# Candidate binders for a VRR-NUC domain-containing protein: questions and answers

The target is a VRR-NUC domain-containing protein from Burkholderiales.

Target sequence: MRDVEHAMQAAFVRWTSVCRIPEIELSHAVPNGGQRSKATAGRLKAEGVKPGVPDWQWPVARGGYIGLAIEFKSPGEGPTKEQRDRINALQMAGWLAVLCWDWEAASRVVKGYAGMIKLEFS

Starting binder sequence: MKLVFVIEYLGDEYTFSARSSRDERKFDVEELERELREFAEENGLDADELVREMKKAVLMYEAFGFSNVELHFPLKDKKGNLVSIRAVLVDEDD

Folding the sequences together gives this model.
């Protein structure tokens, strides 16, 4: 399960390296699985790591949004409550925050977000 | 195709949808808009705000074809309670 999400995100990140969308290099992954030991979990929490933060972020404004966040999910899995709460909070703060079940879906989201400047939301 | 909206509000879940007329990714939203306005009025929500969020989702799905993507469009009611809106595109040809 976790290996599937890793492969999916890795494929997506490889795609971002060749997609030639302006400013894509400002995107970054958020390493959200760092609780491998209880001692490490305490230190990461003290450093501000939070549960449910989306796996990948592109802090570039488009279409009235201040950034794009993507949470990857393995087929058949839905978001945890923490992930859902974080996604809703990011949306309230002005991000477009989405769930994607394959890397091709994520690539379509990035392409759509990049072209969103002309969408009028009234 | 069918664009499905799921609204979670005060512990209850409500489902609404719009169908595309063909494989063109253009959704018939007249009934959906009417249903959402009625839902908003019944629950004391801002109907224009709810319909605006629905239209954002429709525009994104029509323009970009977001299969295997779930969008979120949270709102708050007058008391600050969360109105959690999710959208997903569903293939339904059986």

Every structure and every outcome below is computed: each verdict is a predicted change in binding, and nothing here has been measured.

## 1. Leu82→Val

Q: The parent sequence, here the starting binder, has Leu82 on strand 5, where it makes only marginal contact with the target's Asn88. What does the mutation Leu82→Val do?

A: The candidate is predicted to impair binding, so the parent sequence stays. Val82 has no lasting contact with the target, while the binder's Asn68 newly touches the target's Asp102. Valine is smaller than leucine, which probably explains the lost contact at the edge of the interface.

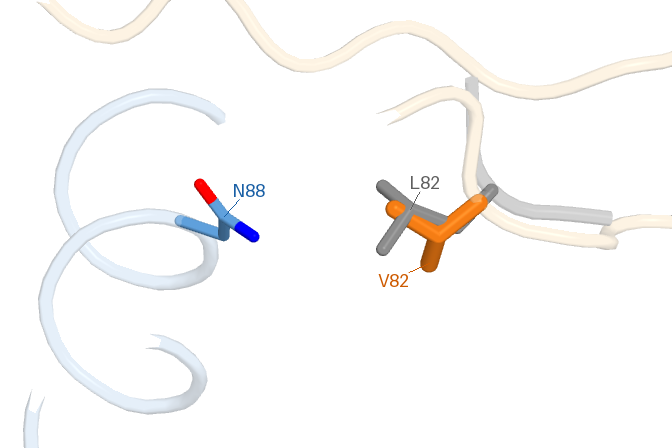
Close-up of Leu82→Val, with the old side chain in gray, the new one in orange and the target's Asn88 in blue. These views use one predicted model apiece and draw its polar contacts as dashes; the text follows the consensus of the predictions, so the two can differ.

## 2. Met60→Tyr, Glu70→Asp and Ser84→Gln

Q: Met60, on helix 2, lies against the target's Tyr65, Leu96, Met116 and Phe121. Glu70, on strand 3, pairs backbone to backbone with the target's Leu99 and also touches Trp101. Ser84, on strand 5, just grazes Asn88. What happens when all three change together?

A: A large predicted loss follows, and the parent sequence is kept. The model gives no reliable placement for this candidate, so its new contacts can't be described. Tyrosine is bulkier and more rigid than methionine and may suit the nonpolar site poorly, but the three mutations can't be separated.

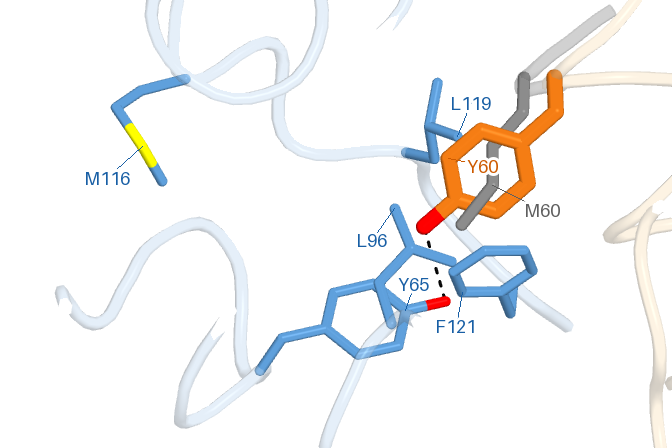
Close-up of Met60→Tyr with the target's Tyr65, Leu96, Met116, Leu119 and Phe121.

## 3. Pro74→Gln

Q: Pro74 sits in a loop after strand 3, against the target's Asn88, Gln91 and Met92. How does glutamine fare there?

A: By the score this candidate is far inferior, and the parent sequence is unchanged. Gln74 still touches Asn88 and Met92 but loses Gln91. Glutamine is flexible and polar, so it is probably a poor stand-in for proline's compact, nonpolar ring.

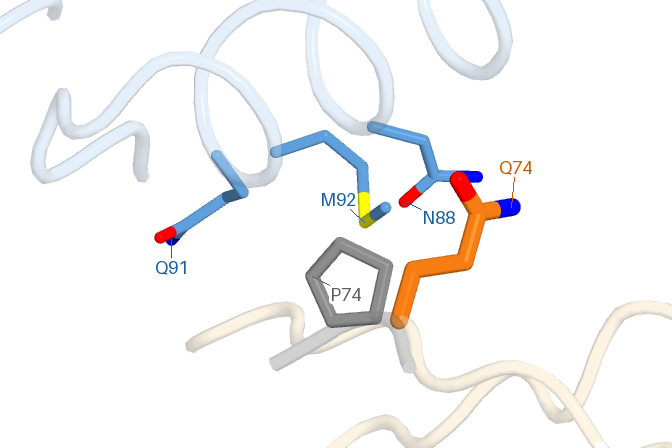
Close-up of Pro74→Gln with the target's Asn88, Gln91 and Met92.

## 4. Glu8→Arg

Q: Glu8, on strand 1, has slight contact with the target's Arg84. What if its charge is reversed?

A: The candidate is expected to be a weaker binder, and the parent sequence carries on. Arg8 now places a positive charge near the positive Arg84, and repulsion between them is the likely cost. Elsewhere, the binder's His72 loses its hydrogen bond to the target's Asn88, and the binder's Arg86 is no longer close to Arg84.

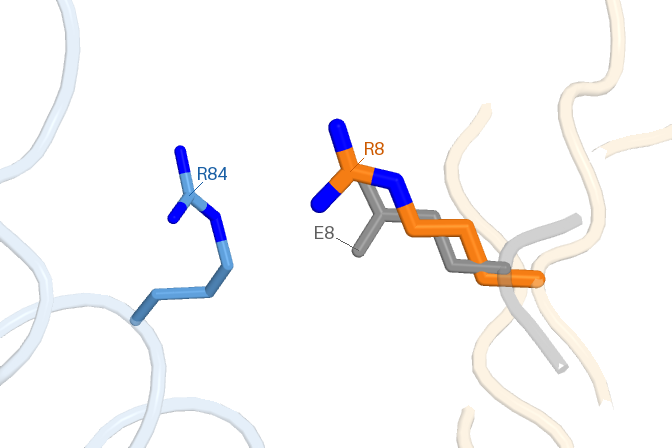
Close-up of Glu8→Arg with the target's Arg84.

## 5. Leu82→Phe

Q: Leu82 returns, with its marginal contact to the target's Asn88. This time the mutation makes it larger. Does the extra size help?

A: No: the predicted loss is large, and the parent sequence remains. Phe82 does reach the target's Met92, yet the backbone hydrogen bond from the binder's Gly65 to the target's Arg108 disappears. The gained contact doesn't explain the result; an aromatic ring may simply be too bulky here.

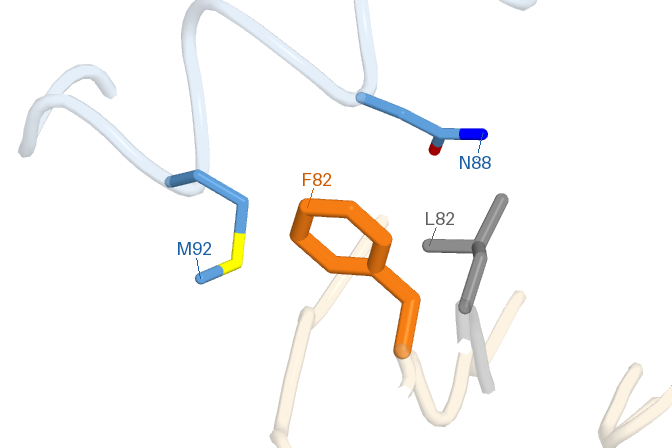
Close-up of Leu82→Phe with the target's Asn88 and Met92.

## 6. Met60→Val

Q: Met60 on helix 2 touches the target's Tyr65, Leu96, Met116 and Phe121. Can a shorter nonpolar side chain replace it?

A: This candidate is predicted to impair binding strongly, and the parent sequence holds. Val60 keeps no stable contact with the target, and the backbone hydrogen bond from Gly65 to Arg108 is lost as well. Valine is nonpolar too, so the likely problem is its shorter reach.

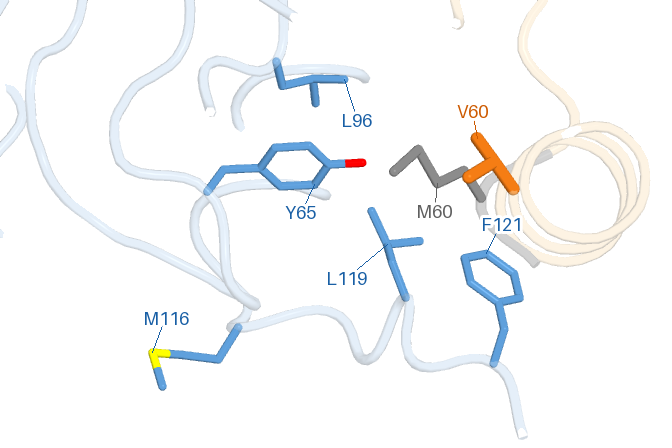
Close-up of Met60→Val with the target's Tyr65, Leu96, Met116, Leu119 and Phe121.

## 7. Glu70→Gln

Q: Glu70 on strand 3 pairs with the target's Leu99 through its backbone and lies against Leu99 and Trp101. What changes when its negative charge is removed and its size is kept?

A: The score barely moves, so the parent sequence is retained. Gln70 keeps every contact listed for Glu70. Farther off, His72 loses its hydrogen bond to Asn88 and its contact with Leu99, and Arg86 is no longer near Arg84. In this sequence, the charge at position 70 seems to matter little.

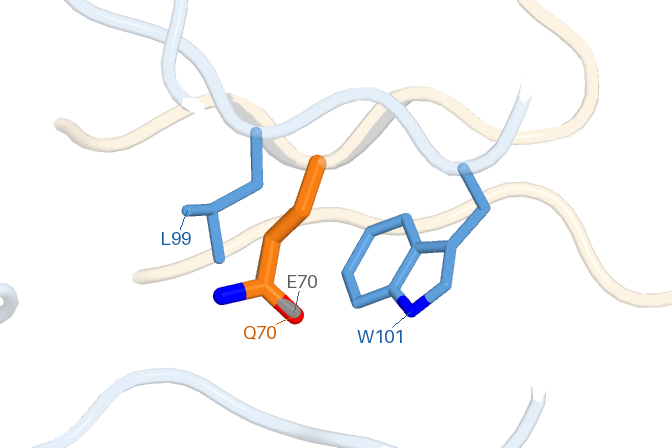
Close-up of Glu70→Gln with the target's Leu99 and Trp101.

## 8. Leu59→Glu, Glu70→Pro and Pro74→Arg

Q: Leu59, on helix 2, touches the target's Phe121. Glu70 pairs with Leu99 and touches Trp101, and Pro74 rests on Asn88, Gln91 and Met92. What becomes of the candidate with all three replaced?

A: It is expected to be a much weaker binder, and the parent sequence stays in place. The model doesn't settle on a dependable pose, so no new contacts can be claimed. Proline is usually a poor fit within a paired strand, which may contribute, but the shares of the three mutations are unknown.

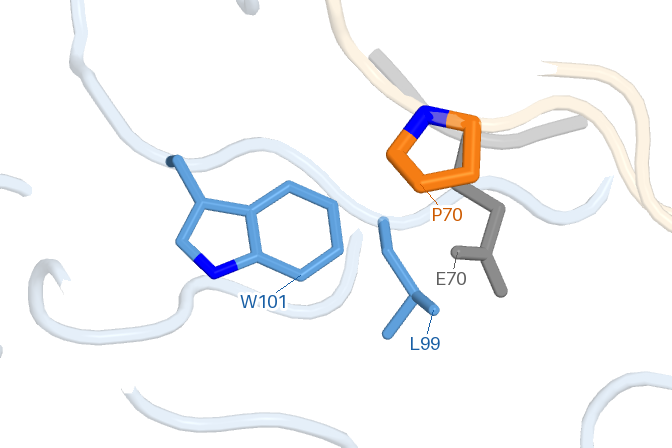
Close-up of Glu70→Pro, laid onto the earlier design's pose, with the target's Leu99 and Trp101.

## 9. Lys56→Gln, Asn68→Ile and Lys76→Arg

Q: Lys56, on helix 2, touches the target's Phe121. Asn68, in the loop before strand 3, pairs backbone to backbone with Trp101 and hydrogen-bonds to Asp102. Lys76, on strand 4, lies against Met92. How does the triple mutation fare?

A: Another large predicted loss, with the parent sequence still the reference. The placement is again too uncertain to read contacts from. Isoleucine's side chain can't hydrogen-bond to Asp102 as asparagine's does, a plausible part of the cost, though no single mutation can be blamed.

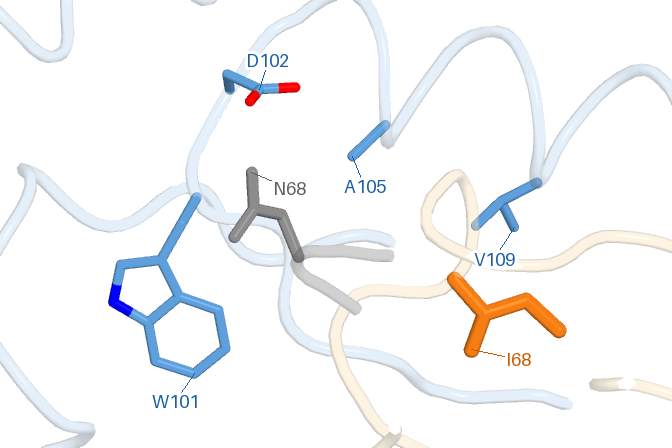
Close-up of Asn68→Ile, laid onto the earlier design's pose, with the target's Trp101, Asp102, Ala105 and Val109.

## 10. Val69→Met

Q: Val69, on strand 3, fits against the target's Val98, Ala105 and Val109. Would a longer nonpolar side chain do as well?

A: The candidate is far inferior by the score, and the parent sequence is kept. Met69 touches Val98 and Val109 but not Ala105. On helix 2, Lys56 and Leu59 lose Phe121, and Phe64 exchanges Leu119 for Val109; Asn68 also gains contact with Asp102. The longer side chain probably fits this site badly.

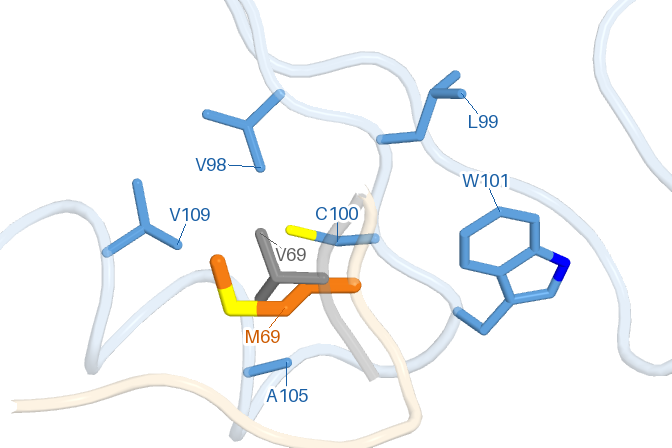
Close-up of Val69→Met with the target's Val98, Leu99, Cys100, Trp101, Ala105 and Val109.

## 11. Ser67→Gln

Q: Ser67, in the loop before strand 3, hydrogen-bonds to the target's Arg108 through its backbone and also through its side chain. What does a longer polar side chain do?

A: The prediction is essentially level, and the parent sequence goes forward unchanged. Gln67 keeps the backbone hydrogen bond but not the side-chain one. That second bond therefore seems to add little.

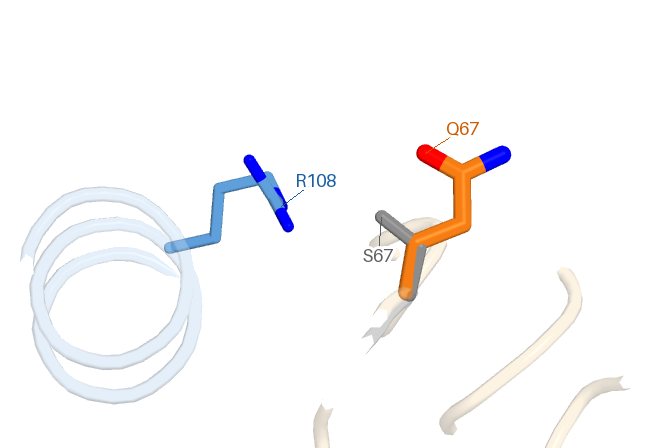
Close-up of Ser67→Gln with the target's Arg108.

## 12. Pro74→Val

Q: Pro74 touches the target's Asn88, Gln91 and Met92. Glutamine has been tried here; what about valine, which is nonpolar?

A: A predicted loss, so the parent sequence stands. Val74 keeps Gln91 and Met92 but drops Asn88. The binder's Val69 also loses Val98, and His72 loses its hydrogen bond to Asn88. Being nonpolar is evidently not enough for the score; proline's compact ring may be what suits this spot.

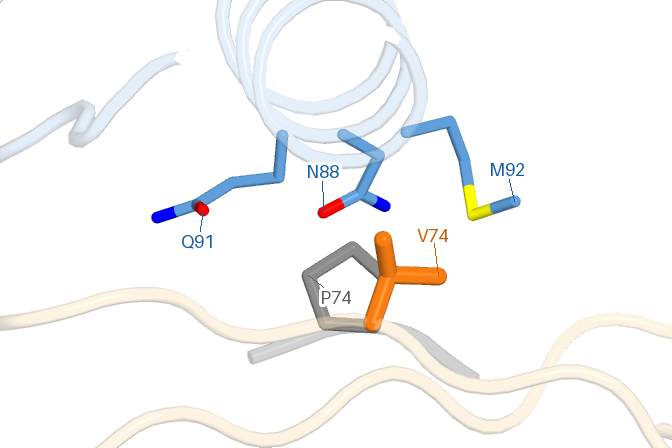
Close-up of Pro74→Val with the target's Asn88, Gln91 and Met92.

## 13. Gly65→Asp

Q: Gly65, in the loop after helix 2, has no side chain and meets the target's Arg108 only through a backbone hydrogen bond. What does aspartate do there?

A: The candidate is predicted to improve binding and becomes the new parent sequence. Asp65 keeps the backbone bond and adds a salt bridge to Arg108. Val69 also gains contact with Cys100, while Ser67 loses its side-chain hydrogen bond to Arg108. Attraction between opposite charges is the likely reason.

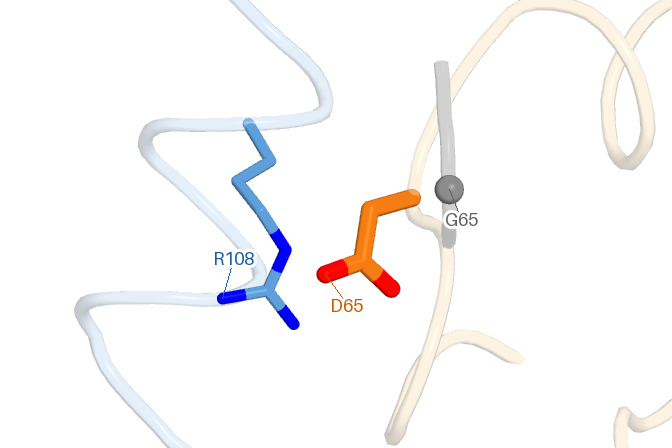
Close-up of Gly65→Asp with the target's Arg108.

## 14. Leu59→Tyr, Asn68→Gly and His72→Asn

Q: In the parent sequence, now carrying Asp65, Leu59 touches the target's Phe121. Asn68 pairs with Trp101 through its backbone and hydrogen-bonds to Asp102. His72, on strand 3, touches Ile87 and Leu99 and makes a backbone hydrogen bond to Gln91. What do these three mutations do together?

A: The candidate is superior by the score, and all three mutations join the parent sequence. Tyr59 touches Leu119 instead of Phe121, and Gly68 keeps only the backbone pairing. Asn72 retains Ile87 and the Gln91 bond, loses Leu99, and gains hydrogen bonds to Arg84 and to the backbone of Ala97. Glu70 now forms a salt bridge with Arg84. These new polar contacts may explain the gain, but the trial can't divide the credit.

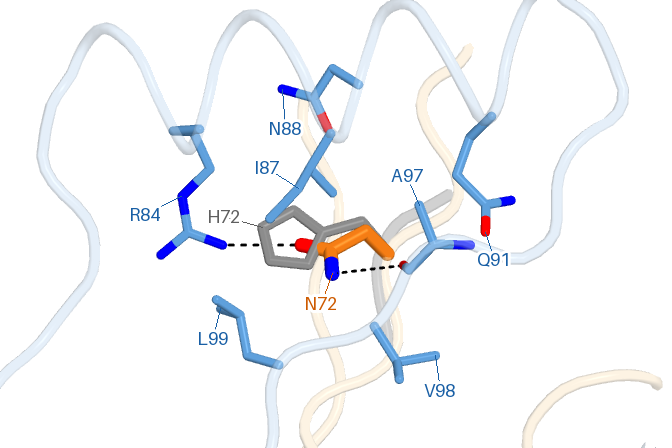
Close-up of His72→Asn with the target's Arg84, Ile87, Asn88, Gln91, Ala97, Val98 and Leu99.

## 15. Ser17→Thr, Val69→Ile and Lys76→Arg

Q: Ser17, on strand 2, has no stable target contact. Val69 now touches the target's Val98, Cys100, Ala105 and Val109, and Lys76 touches Met92. What follows from three such conservative changes?

A: The candidate is expected to be a weaker binder, and the parent sequence is unaltered. Thr17 still touches nothing on the target, Ile69 and Arg76 keep their predecessors' contacts, and Ser67 even regains its side-chain hydrogen bond to Arg108. The contacts don't explain the loss.

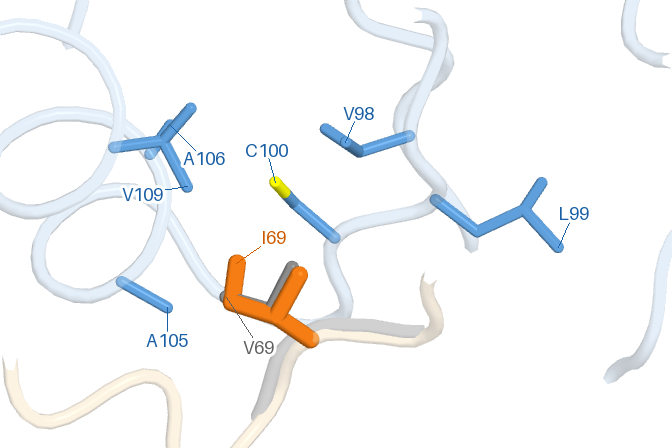
Close-up of Val69→Ile with the target's Val98, Leu99, Cys100, Ala105, Ala106 and Val109.

## 16. Val69→Ile, Ile85→Val and Arg86→Leu

Q: Val69 has the same four contacts. Ile85, on strand 5, has no steady one, and its neighbor Arg86 puts a positive charge near the target's Arg84. Does replacing Arg86 with a neutral residue, alongside the other two changes, pay off?

A: It doesn't: the predicted loss is large, and the parent sequence is kept. Leu86 only skims Arg84, Val85 remains without contact, and Ile69 loses Cys100. Ser67 regains its side-chain bond to Arg108, but Asn72 loses its hydrogen bond to Ala97's backbone. That lost bond may contribute, though the mutations can't be separated.

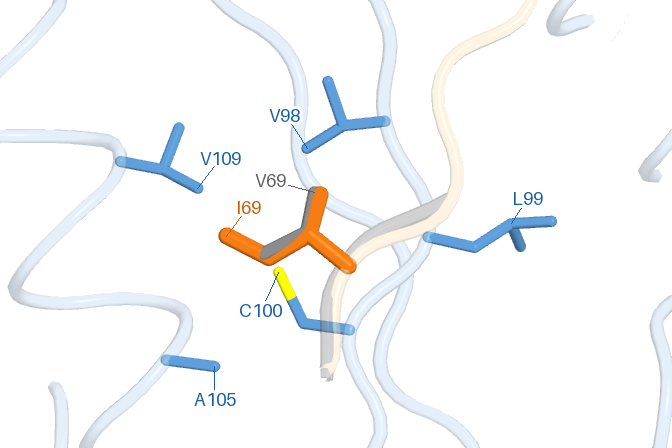
Close-up of Val69→Ile with the target's Val98, Leu99, Cys100, Ala105 and Val109.

## 17. Leu50→Ala, Phe66→Gly and Val69→Ile

Q: Leu50, on helix 2, has no stable target contact. Phe66, in the loop, touches the target's Val109, and Val69 touches Val98, Cys100, Ala105 and Val109. What does this combination bring?

A: The candidate is predicted to impair binding, and the parent sequence persists. Gly66 has no side chain and loses Val109, a likely part of the cost. Ile69 keeps only Ala105 and Val109, and Ala50 still makes no contact. The loss belongs to the set.

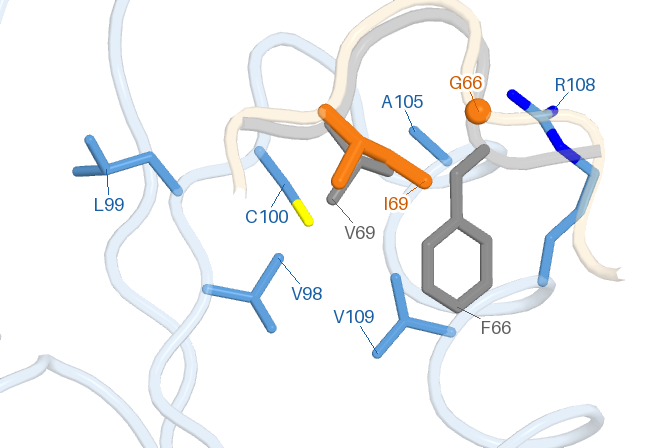
Close-up of Val69→Ile and Phe66→Gly with the target's Val98, Leu99, Cys100, Ala105, Arg108 and Val109.

## 18. Lys55→Arg, Glu70→Asp and Leu71→Ile

Q: Lys55, on helix 2, touches the target's Phe121. Glu70 pairs with Leu99, touches Trp101 and holds a salt bridge to Arg84. Leu71, on strand 3, touches Val98. Each change preserves the type of side chain; does binding survive?

A: By the score the candidate is much inferior, and the parent sequence stays. Arg55 and Ile71 keep their contacts. Asp70 keeps the strand pairing but loses the salt bridge, probably because its side chain is shorter. Gly68's pairing with Trp101 and Asn72's bond to Ala97's backbone vanish too, and Arg86 is no longer near Arg84. The separate effects remain unknown.

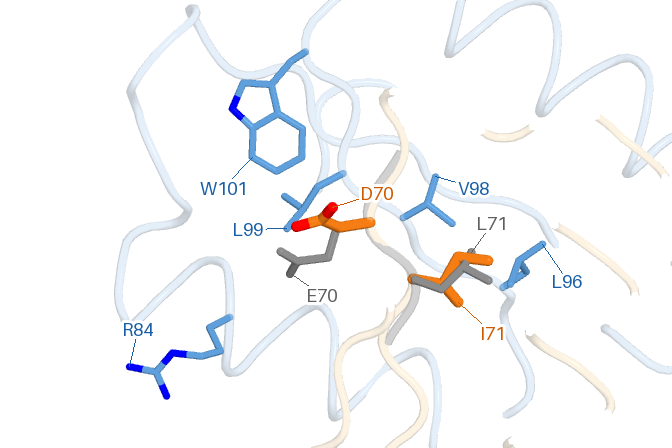
Close-up of Glu70→Asp and Leu71→Ile with the target's Arg84, Leu96, Val98, Leu99 and Trp101.

## 19. Lys56→Tyr, Asp65→Glu and Phe73→Leu

Q: Lys56 touches the target's Leu119 and Phe121. Asp65 holds Arg108 by a salt bridge and a backbone hydrogen bond, and Phe73, in a loop, slightly touches Gln91. What do these three mutations do?

A: A predicted loss, leaving the parent sequence as it was. Tyr56 exchanges Phe121 for the target's Tyr65, and Leu73 makes no steady contact. Glu65 stays against Arg108 with its backbone bond but without the salt bridge. Losing that charge pairing is a plausible cause, though not an isolated one.

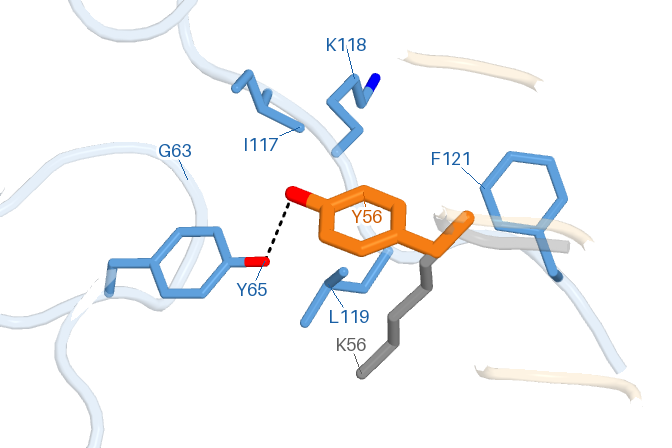
Close-up of Lys56→Tyr with the target's Gly63, Tyr65, Ile117, Lys118, Leu119 and Phe121.

## The best design

Q: Which sequence comes out on top?

A: It is the candidate from trial 14, which carries Leu59→Tyr, Gly65→Asp, Asn68→Gly and His72→Asn and is predicted to bind better than the starting binder.

Final binder sequence: MKLVFVIEYLGDEYTFSARSSRDERKFDVEELERELREFAEENGLDADELVREMKKAVYMYEAFDFSGVELNFPLKDKKGNLVSIRAVLVDEDD

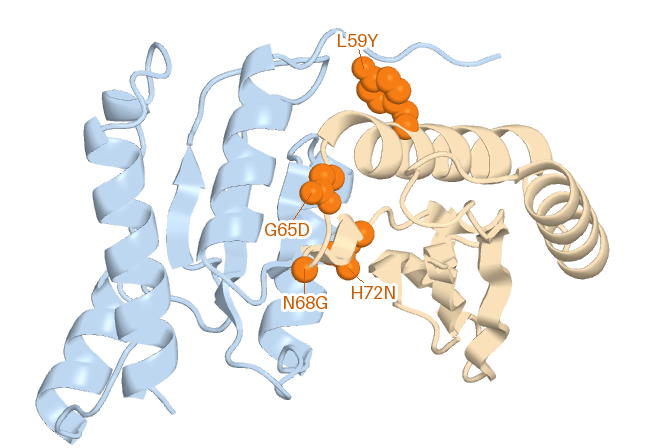
The whole final complex, with the target in pale blue, the binder in pale orange and the side chains that differ from the start as orange spheres.

## What this target wants from a binder

Q: What do the predictions favor?

A: They favor a negative charge facing the target's Arg108: Asp65 is the clearest gain, and glutamate there, tested only in company, loses the salt bridge. Strand 3 should keep its backbone pairing with Leu99. Glu70 can also reach Arg84 once Asn72 and its companion mutations are present, although glutamine matches it in the starting binder.

Nonpolar positions need the right size as well as the right character. Met60 suits the site around Tyr65 and Met116, where valine falls short. Val69 fits between Val98 and Val109; methionine does badly, and isoleucine appears only in losing combinations. Pro74 outscores glutamine and valine against Met92, and Leu82 outscores both smaller and larger replacements.

What to avoid is new positive charge near Arg84, as Glu8→Arg shows. Yet removing Arg86 comes with a loss too, in a mixed set, so that rule isn't absolute. Position 67 tolerates change, provided its backbone bond to Arg108 remains.